Fitting a minibinder to the helical surface of gonadal protein gdl

A surface that mixes oily and charged side chains poses a double problem. A binder must cover the hydrocarbon closely enough to exclude water, yet leave the neighboring charges either solvated or paired. The helical site considered here, on gonadal protein gdl, is such a surface, with leucine, isoleucine and phenylalanine set among acidic and basic residues.

The target sequence, which may represent one domain of the protein, is: MYIFPKKMDNPSTSSATSPTPQDLQRKLYFLVEQLQQMAGELPAQYQMRLPYELLSGLANSLLNDTIFEIVKGLMEIQHVTEKHLFQQRLQLVNQQKIESEEALSSATKDDELSAMKTSLEKKHKEELKEMDMNIILQLDQKVADQQGILEKAGVPGFYVTNNPLEIQVQMRLCDFIIRLSKMDVPS

The starting design, a 69-residue minibinder, is: EEEEDEDEEEELYKEFLEDLRKTYKELKSPNKPKSLKKLVDDEDDEDDEDEEDELWWDAWVEQFRVILQ

Structure prediction before any mutation:
């Protein structure tokens, strides 16, 4: 036998401690109204991919508070990952500055200095491009992982895709969910 | 003199995002090798892809701004 918090009573015998069908309907209407307003703020090409049926299904799934916590956790992981990747790139840029200063200070002739500067600029540009390609590939993998998690959680509108516009729609849906989590939702 | 200016780091971050945007454009357009597309000289498809990439990229940039706050 386990002890419930005072607000959690046996659902079959309680008349006032669980949300009523009217409470859930009021919450659903609020969520649908907010989702429609947020979708209306987007460019038309996104609005065409956010029909009322999708938004109402999403609102219904958001009656389950667990989905808010899942999305918040996924966004936190994404932000930490992005910060880490930026810091790695900043470190490379700083290393390139040091390499340039050391190489240029050791040059003995003007022709040698000009050739060395050109060679280093080409090397550094190639290093940054390779790092940036790896950053994009890692971020794309994170997006795919998030899509899979939300799909398995049954959140309408989420599935694994490589289509850039479909990804953008899903990222906007995550933003909607985060913004809803910060609102006072009627119960 | 050693004060780490948020303005300087923010400027480096903007340069980083601009470079990522150029690289992202190359990676998300695998159907057009740079030499073959130049020979065909048809940029209508590239314009459509560029506009879609810009919208997706703008959402990523907004997320990076949150990190800097």
């Amino acid at each position: 036998m386990y002890i419930f918090p005072k607000k959690m009573d046996n659902p079959s015998t309680s008349s006032a401690t669980s949300p009523t069908p009217q409470d859930l309907q009021r919450k659903l209407y609020f969520l649908v109204e907010q989702l429609q307003q947020m979708a209306g703020e987007l460019p038309a090409q996104y609005q065409m991919r956010l029909p009322y049926e999708l938004l109402s299904g999403l609102a219904n799934s958001l009656l389950n508070d667990t989905i808010f916590e899942i999305v918040k956790g996924l966004m936190e992981i994404q932000h930490v990952t992005e910060k880490h990747l930026f810091q790695q790139r900043l470190q490379l840029v700083n290393q390139q500055k040091i390499e340039s200063e050391e190489a240029l200070s050791s040059a003995t002739k003007d022709d040698e200095l000009s050739a060395m500067k050109t060679s280093l600029e080409k090397k550094h540009k190639e290093e940054l491009k390779e790092m940036d390609m790896n950053i994009i590939l890692q971020l794309d993998q994170k997006v795919a992982d998030q899509q899979g998690i939300l799909e398995k959680a049954g959140v309408p509108g989420f599935y694994v895709t490589n289509n850039p516009l479909e990804i953008q729609v899903q990222m906007r849906l995550c933003d909607f969910i985060i913004r809803l989590s910060k609102m006072d939702v009627p119960s | 003199e050693e004060e780490e200016d948020e303005d300087e780091e923010e400027e480096l971050y903007k340069e980083f995002l601009e470079d990522l945007r150029k690289t992202y454009k190359e990676l998300k357009s695998p159907n057009k090798p740079k030499s073959l597309k130049k020979l065909v000289d048809d940029e209508d498809d590239e314009d459509d892809e560029d506009e879609e990439d810009e919208l997706w990229w703008d959402a990523w940039v907004e997320q990076f701004r949150v990190i800097l706050q």

All structures here are computed, and every statement about binding rests on a prediction of the interface, not on a measurement.

At the start, the binder's first helix lays Leu12, Tyr13, Phe16 and Leu20 across the target's Phe86, Leu90, Ile135 and Ile136. Its second helix places Trp60 against target Leu139, and the following loop reaches target His79 and Glu82. Each variant is made from, and compared with, the best design so far.

The first variant combines p.Glu9Trp, p.Leu20Lys, p.Tyr24Leu and p.Glu26Gln, and its predicted affinity is lower. In the original binder, Glu9 rests on target Phe86, Leu20 and Tyr24 both touch target Ile136, and Glu26 forms a salt bridge with target Lys129. The variant has no reliable modelled position on the target. Putting a charge against isoleucine and neutralizing a salt bridge could both be costly, but their effects cannot be separated. The starting design stays.

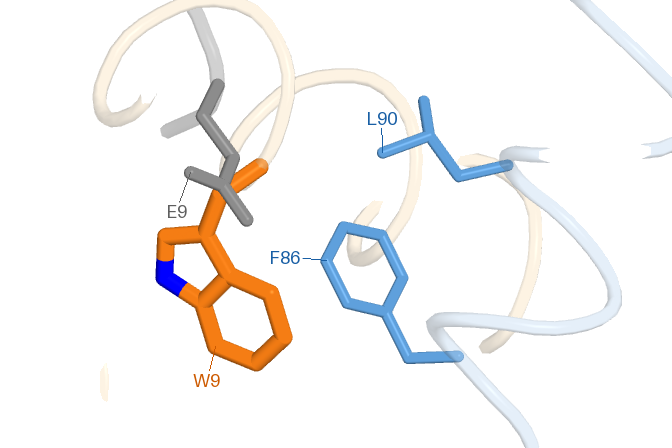
The p.Glu9Trp swap near target Phe86 and Leu90, with the variant laid onto the earlier pose, the old side chain gray, the new one orange and target residues blue. Dashes in these pictures mark polar contacts in a single prediction; the text goes by what most predictions agree on, which may be fewer bonds.

Together, p.Glu52Gln, p.Trp56Arg and p.Trp60His leave predicted affinity about the same. All lie in the binder's second helix, where Glu52 and Trp56 graze target Pro164 and Trp60 packs against target Leu139. This variant cannot be placed with confidence either, so the tie says little about any single position. The swaps are not kept.

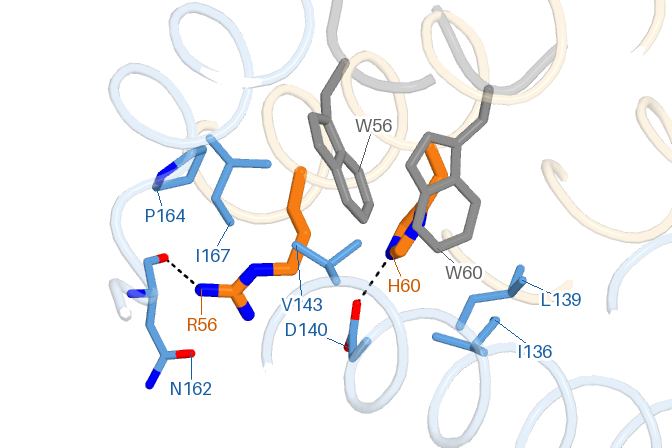
The p.Trp60His and p.Trp56Arg swaps, with target Ile136, Leu139, Asp140, Pro164 and Ile167.

The single swap p.Phe16Tyr brings a predicted gain. In the binder's first helix, the new ring lies against target Phe86, Arg89 and Ile135, just as the old one does. Tyrosine keeps the flat aromatic face and adds a hydroxyl, which may suit a patch bordered by charges, although no new contact accounts for the gain. This variant becomes the best design so far.

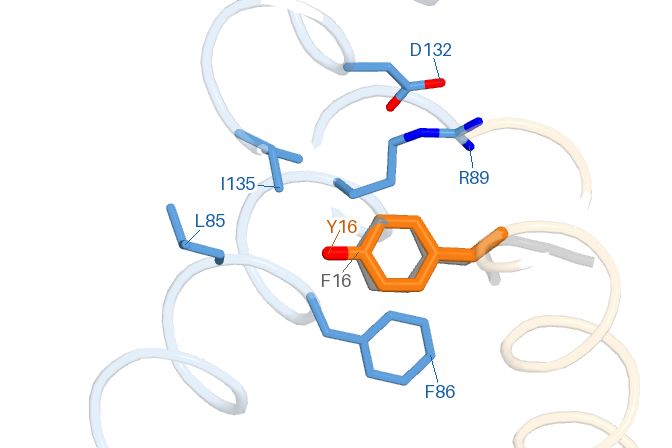
The p.Phe16Tyr swap among target Leu85, Phe86, Arg89, Asp132 and Ile135.

With p.Ile67Asn, predicted affinity hardly moves. Ile67, in the binder's terminal loop, packs against target Glu82, whereas asparagine hydrogen-bonds to that glutamate and leans on target His79. An exposed hydrogen bond must compete with water, which may be why the exchange earns nothing. Ile67 is retained.

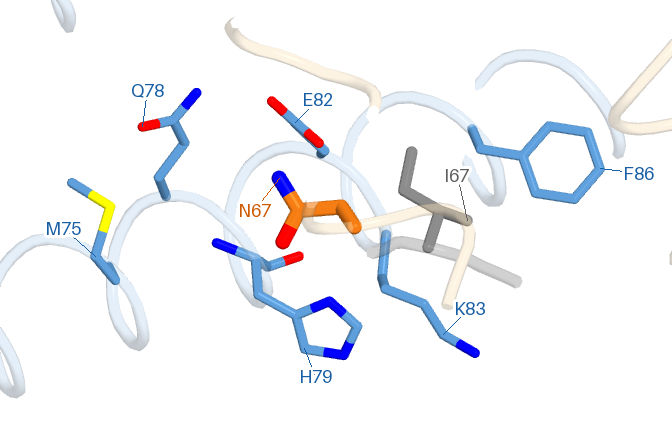
The p.Ile67Asn swap beside target His79, Glu82 and Lys83.

A large predicted loss follows p.Tyr16Asn. The binder gives up the ring that spans target Phe86, Arg89 and Ile135, and no dependable pose remains. Asparagine is polar but short, and probably cannot cover the same nonpolar area. Because this swap is made alone, it marks position 16 as an important anchor, and tyrosine stays.

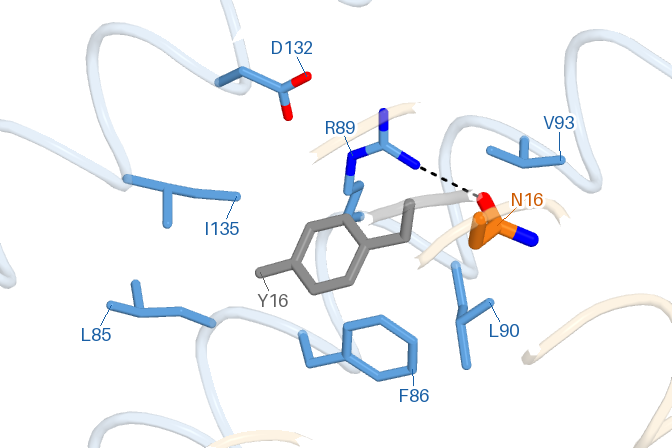
The p.Tyr16Asn swap, with target Phe86, Arg89, Leu90 and Ile135.

The combination of p.Leu20Val, p.Ala59Val and p.Glu62Asp lowers predicted affinity. Beforehand, binder Leu20 packs against target Asp132, Ile135 and Ile136, while on the second helix Ala59 meets target Gln168 and Glu62 pairs with target Arg172. Afterward the pose is uncertain. The swaps at 20 and 62 shorten side chains, and the one at 59 adds a branch unfavorable in helices. Any could contribute, and none is kept.

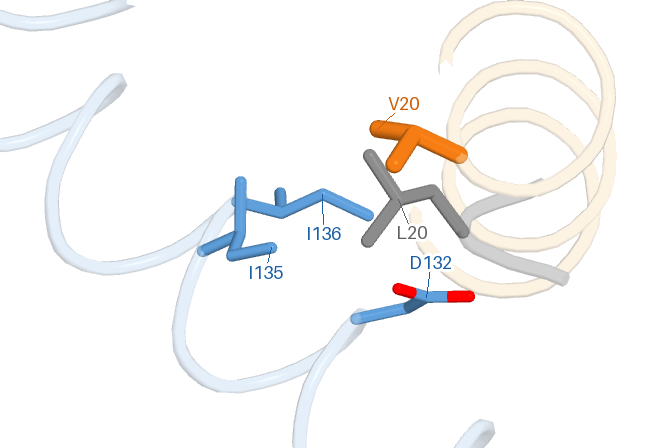
The p.Leu20Val swap opposite target Asp132, Ile135 and Ile136.

For p.Glu26Phe, p.Glu62Arg, p.Phe64Pro and p.Ile67Leu together, the prediction is essentially unchanged. The binder loses its salt bridges to target Lys129 and Arg172, along with the packing of Phe64 on target Glu82 and Leu139. Its Phe26 only brushes target Met133, Arg62 and Pro64 find no lasting partner, and Leu67 meets target Phe86 instead of Glu82. The pose also shifts, which might compensate, but the contacts do not explain the tie. The variant is set aside.

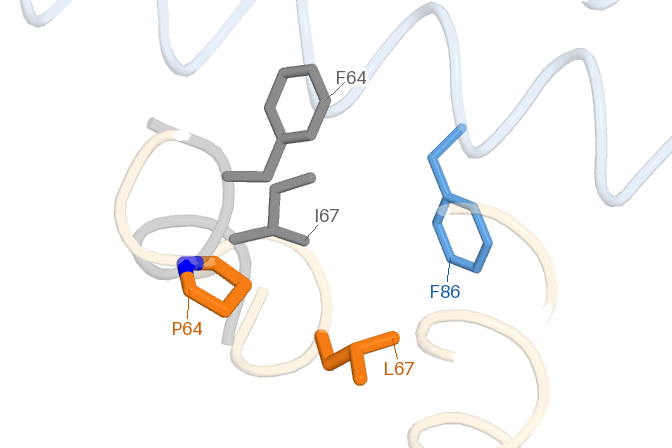
The p.Ile67Leu and p.Phe64Pro swaps with target Phe86, the old binder laid onto the new pose.

Predicted affinity falls sharply with p.Leu12Ala, p.Leu20His and p.Phe64His. The original binder side chains cover target Leu90, the Ile135 and Ile136 pair, and Leu139, respectively. Each replacement is smaller or more polar, and the complex can no longer be modelled confidently. Weakening nonpolar packing all along the interface is a plausible cause, so far as a combined change allows one. None of these swaps is carried forward.

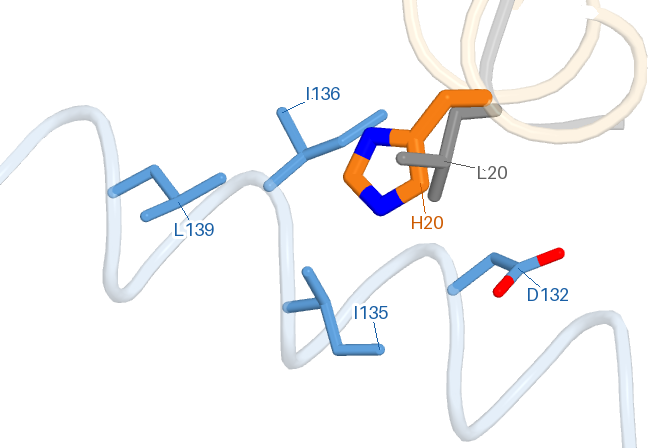
The p.Leu20His swap, with target Asp132, Ile135, Ile136 and Leu139.

The swap p.Gln63Thr makes no appreciable difference to predicted affinity. Late in the binder's second helix, glutamine and threonine both pack against target Met171. The shorter side chain seems sufficient for that contact without improving it, and Gln63 remains.

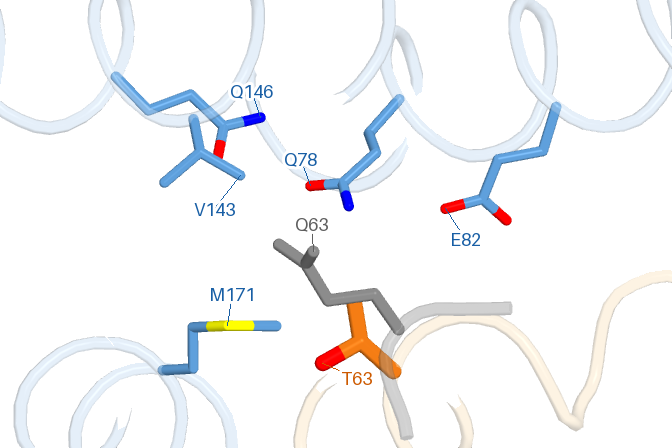
The p.Gln63Thr swap near target Gln78, Val143 and Met171.

On its own, p.Trp56Arg gives a predicted gain. Binder Trp56 packs against target Pro164 and Ile167, whereas arginine makes only glancing contact with the proline. Elsewhere, binder Ala59 now packs on Pro164, and a backbone hydrogen bond links binder Gln63 to target Gln78. Removing the rigid indole may let the second helix settle more favorably, so the benefit appears indirect. The best design so far now carries Tyr16 and Arg56.

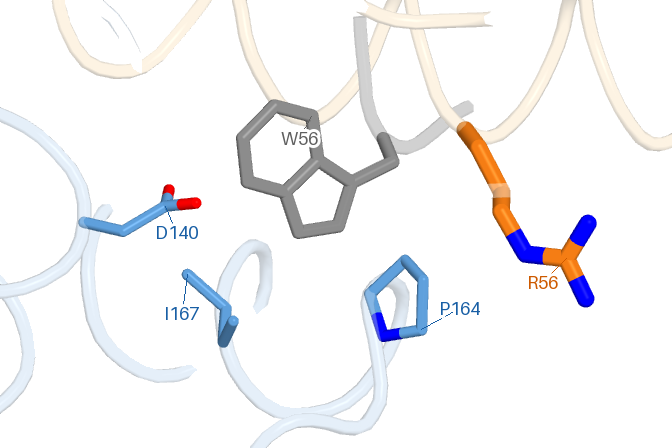
The p.Trp56Arg swap beside target Asp140, Pro164 and Ile167.

Combining p.Tyr16Trp, p.Phe64Leu and p.Ile67Val produces a large predicted loss. Binder Trp16 keeps the contacts with target Phe86, Arg89 and Ile135 and adds a hydrogen bond to target Asp132. In the loop, however, Phe64 reaches target Gln78, Glu82, Leu139 and Val143, while Leu64 reaches only Glu82, and Val67 loses hold of that glutamate. The recently acquired contacts of binder Ala59 and Gln63 also vanish. Thinner packing may contribute, and the variant is dropped.

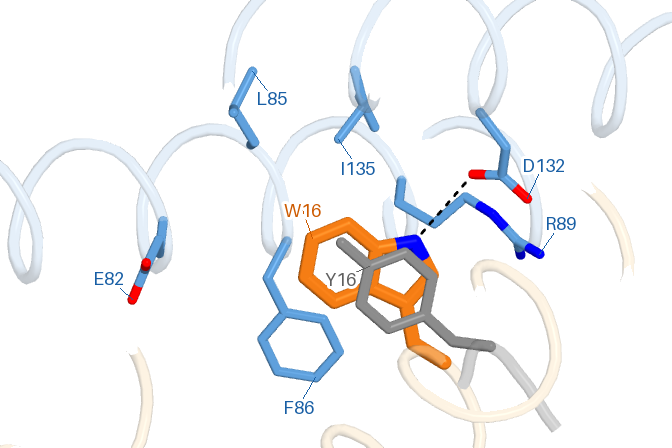
The p.Tyr16Trp swap in the combined variant, with target Glu82, Phe86, Arg89, Asp132 and Ile135.

Made alone, p.Tyr16Trp lowers predicted affinity, though less severely. The indole again hydrogen-bonds to target Asp132, and it extends the packing to target Leu85. But the pose shifts, separating binder Leu20 from target Ile135 and binder Ile67 from target Glu82. The larger ring apparently wins local contacts at the expense of the overall fit, so Tyr16 is retained.

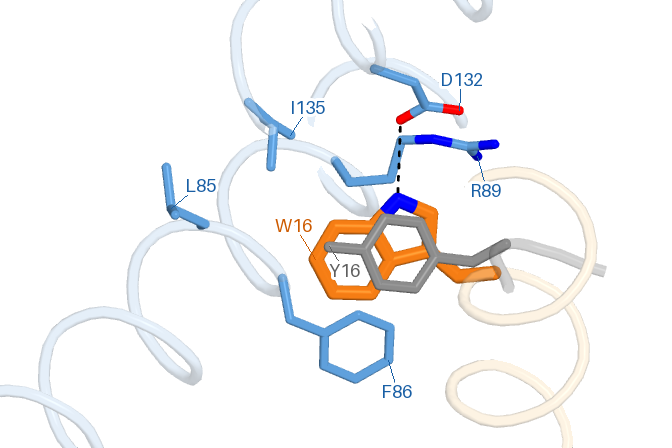
The p.Tyr16Trp swap alone, among target Leu85, Phe86, Arg89, Asp132 and Ile135.

With p.Leu20Phe, predicted affinity is much lower. Binder Leu20 fits against target Asp132, Ile135 and Ile136, while the phenylalanine variant yields no trustworthy pose. Both residues are hydrophobic, so shape is the likely problem. A close steric fit to leucine would also be consistent with the losses in variants bearing lysine, valine or histidine here, although those carry other swaps. Leucine stays.

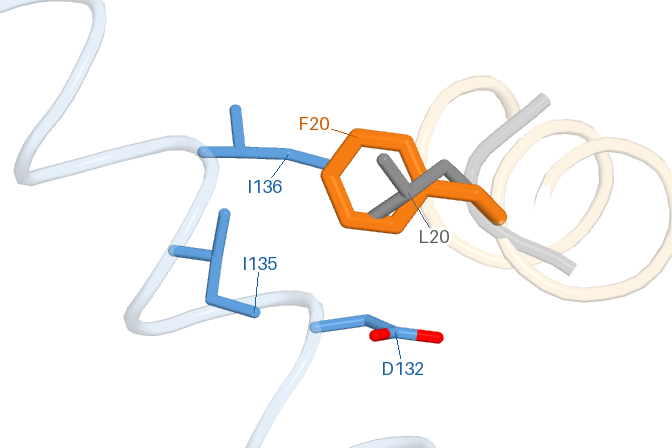
The p.Leu20Phe swap facing target Asp132, Ile135 and Ile136.

The swap p.Trp60His causes a large predicted loss. Binder Trp60 packs on target Ile136 and Leu139 and hydrogen-bonds to target Asp140. Histidine keeps the hydrogen bond and the Leu139 contact, and packs on Asp140, but no longer reaches Ile136. The pose shifts, with binder Leu55 meeting target Gln168 and Ala59 leaving target Pro164. The broad indole surface seems to matter in this design, and it is kept. The earlier tie involving histidine came with other swaps, another parent and an uncertain pose, so it is weaker evidence.

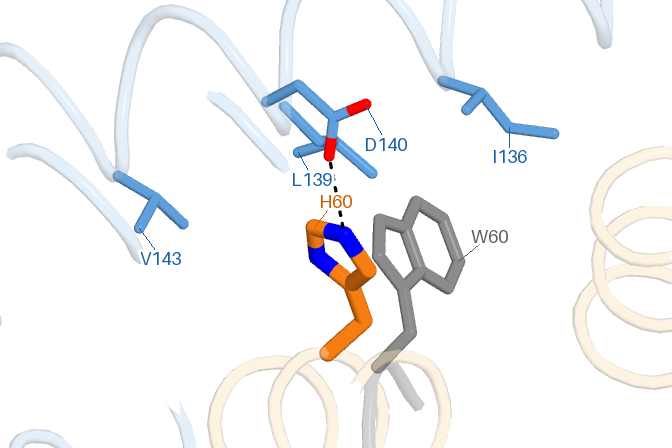
The p.Trp60His swap, with target Ile136, Leu139, Asp140 and Val143.

A variant carrying p.Leu12Met, p.Tyr13Ile and p.Arg56Ile has far lower predicted affinity. Before the swaps, binder Leu12 covers target Leu90, Tyr13 lies on target Phe86, and Arg56 skims target Pro164. Afterward the binder has no well-defined placement. Losing the ring at 13 or reshaping the contact at 12 might disturb the first helix, but the change at 56 could matter too. The variant is not adopted.

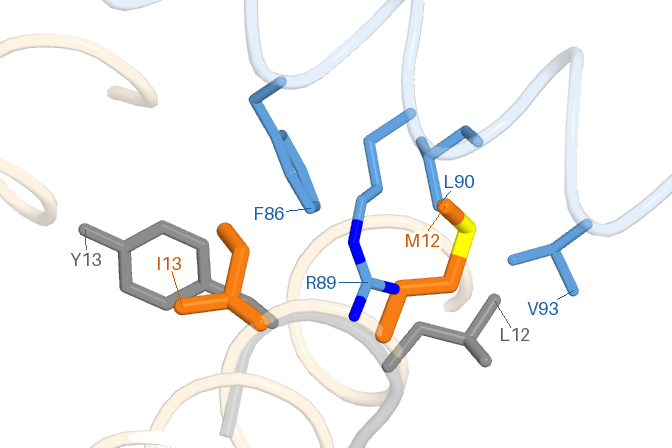
The p.Leu12Met and p.Tyr13Ile swaps near target Phe86, Arg89 and Leu90, with the variant laid onto the earlier pose.

The set p.Glu4Leu, p.Thr23Val, p.Phe64Leu and p.Leu68Thr raises predicted affinity. In the binder's first helix, Val23 keeps threonine's contacts with target Lys129, Asp132, Met133 and Ile136, offering a methyl in place of a hydroxyl. Leu4 newly brushes target Leu90, and position 68 still has no steady partner. Leu64 again touches only target Glu82, but binder Arg65 now packs against target Met75, Gln78 and His79, while the links from binder Gln63 to Gln78 and from Ile67 to Glu82 disappear. A more nonpolar position 23 or the rearranged loop could be responsible. The whole set enters the best design so far.

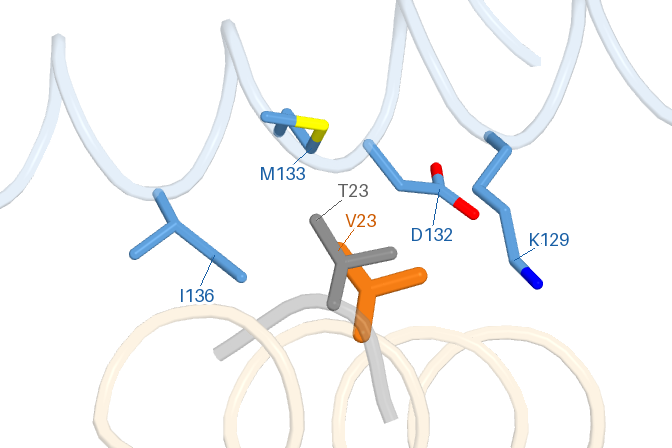
The p.Thr23Val swap against target Lys129, Asp132, Met133 and Ile136.

Adding p.Tyr24Phe, p.Glu52Met and p.Gln63Thr results in a predicted gain. Binder Phe24 keeps tyrosine's contact with target Ile136, and Met52 lightly touches target Pro164, where glutamate has no stable contact. Thr63 holds target Val143 and Met171 but gives up Ile167. Meanwhile binder Leu27 picks up target Met133, and Leu55 settles on target Pro164 and Leu165. Better nonpolar packing along both helices is a reasonable inference, though no swap can be credited individually, and p.Gln63Thr alone is neutral in an earlier design. These swaps are carried forward.

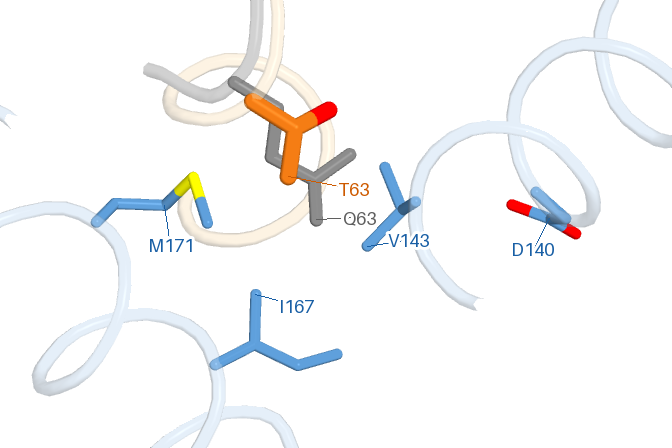
The p.Gln63Thr swap in the combined variant, with target Asp140, Val143, Ile167 and Met171.

This last variant is the best overall, with a confidently modelled interface and a predicted affinity far above that of the starting design. Its sequence is: EEELDEDEEEELYKEYLEDLRKVFKELKSPNKPKSLKKLVDDEDDEDDEDEMDELRWDAWVETLRVITQ

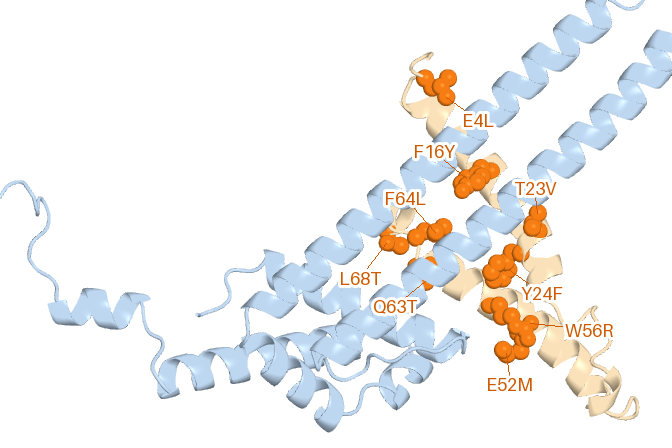
The whole final complex, with the target pale blue, the binder pale orange and side chains that differ from the start as orange spheres.

Against this target, the predictions favor well-fitted side chains at binder positions 16, 20 and 60. Position 16 does best with tyrosine against target Phe86, Arg89 and Ile135, position 20 with leucine against target Asp132 and Ile136, and position 60 with tryptophan, which covers target Ile136 and Leu139 while hydrogen-bonding to Asp140. Position 56 does better with arginine than with tryptophan.

Support is less direct for the surrounding packing, where binder Leu12 and Tyr13 cover target Leu90 and Phe86, Val23, Phe24 and Leu27 gather around target Met133 and Ile136, and Leu55 and Ala59 meet target Pro164. Binder Asp19, Glu26, Lys28 and Glu62 pair with target Arg89, Lys129, Asp140 and Arg172, respectively, but none of these salt bridges is tested alone. The terminal loop appears more tolerant. What the predictions disfavor most clearly is shrinking the rings at 16 and 60 or enlarging the side chains at 16 and 20, even when the replacement offers an extra hydrogen bond.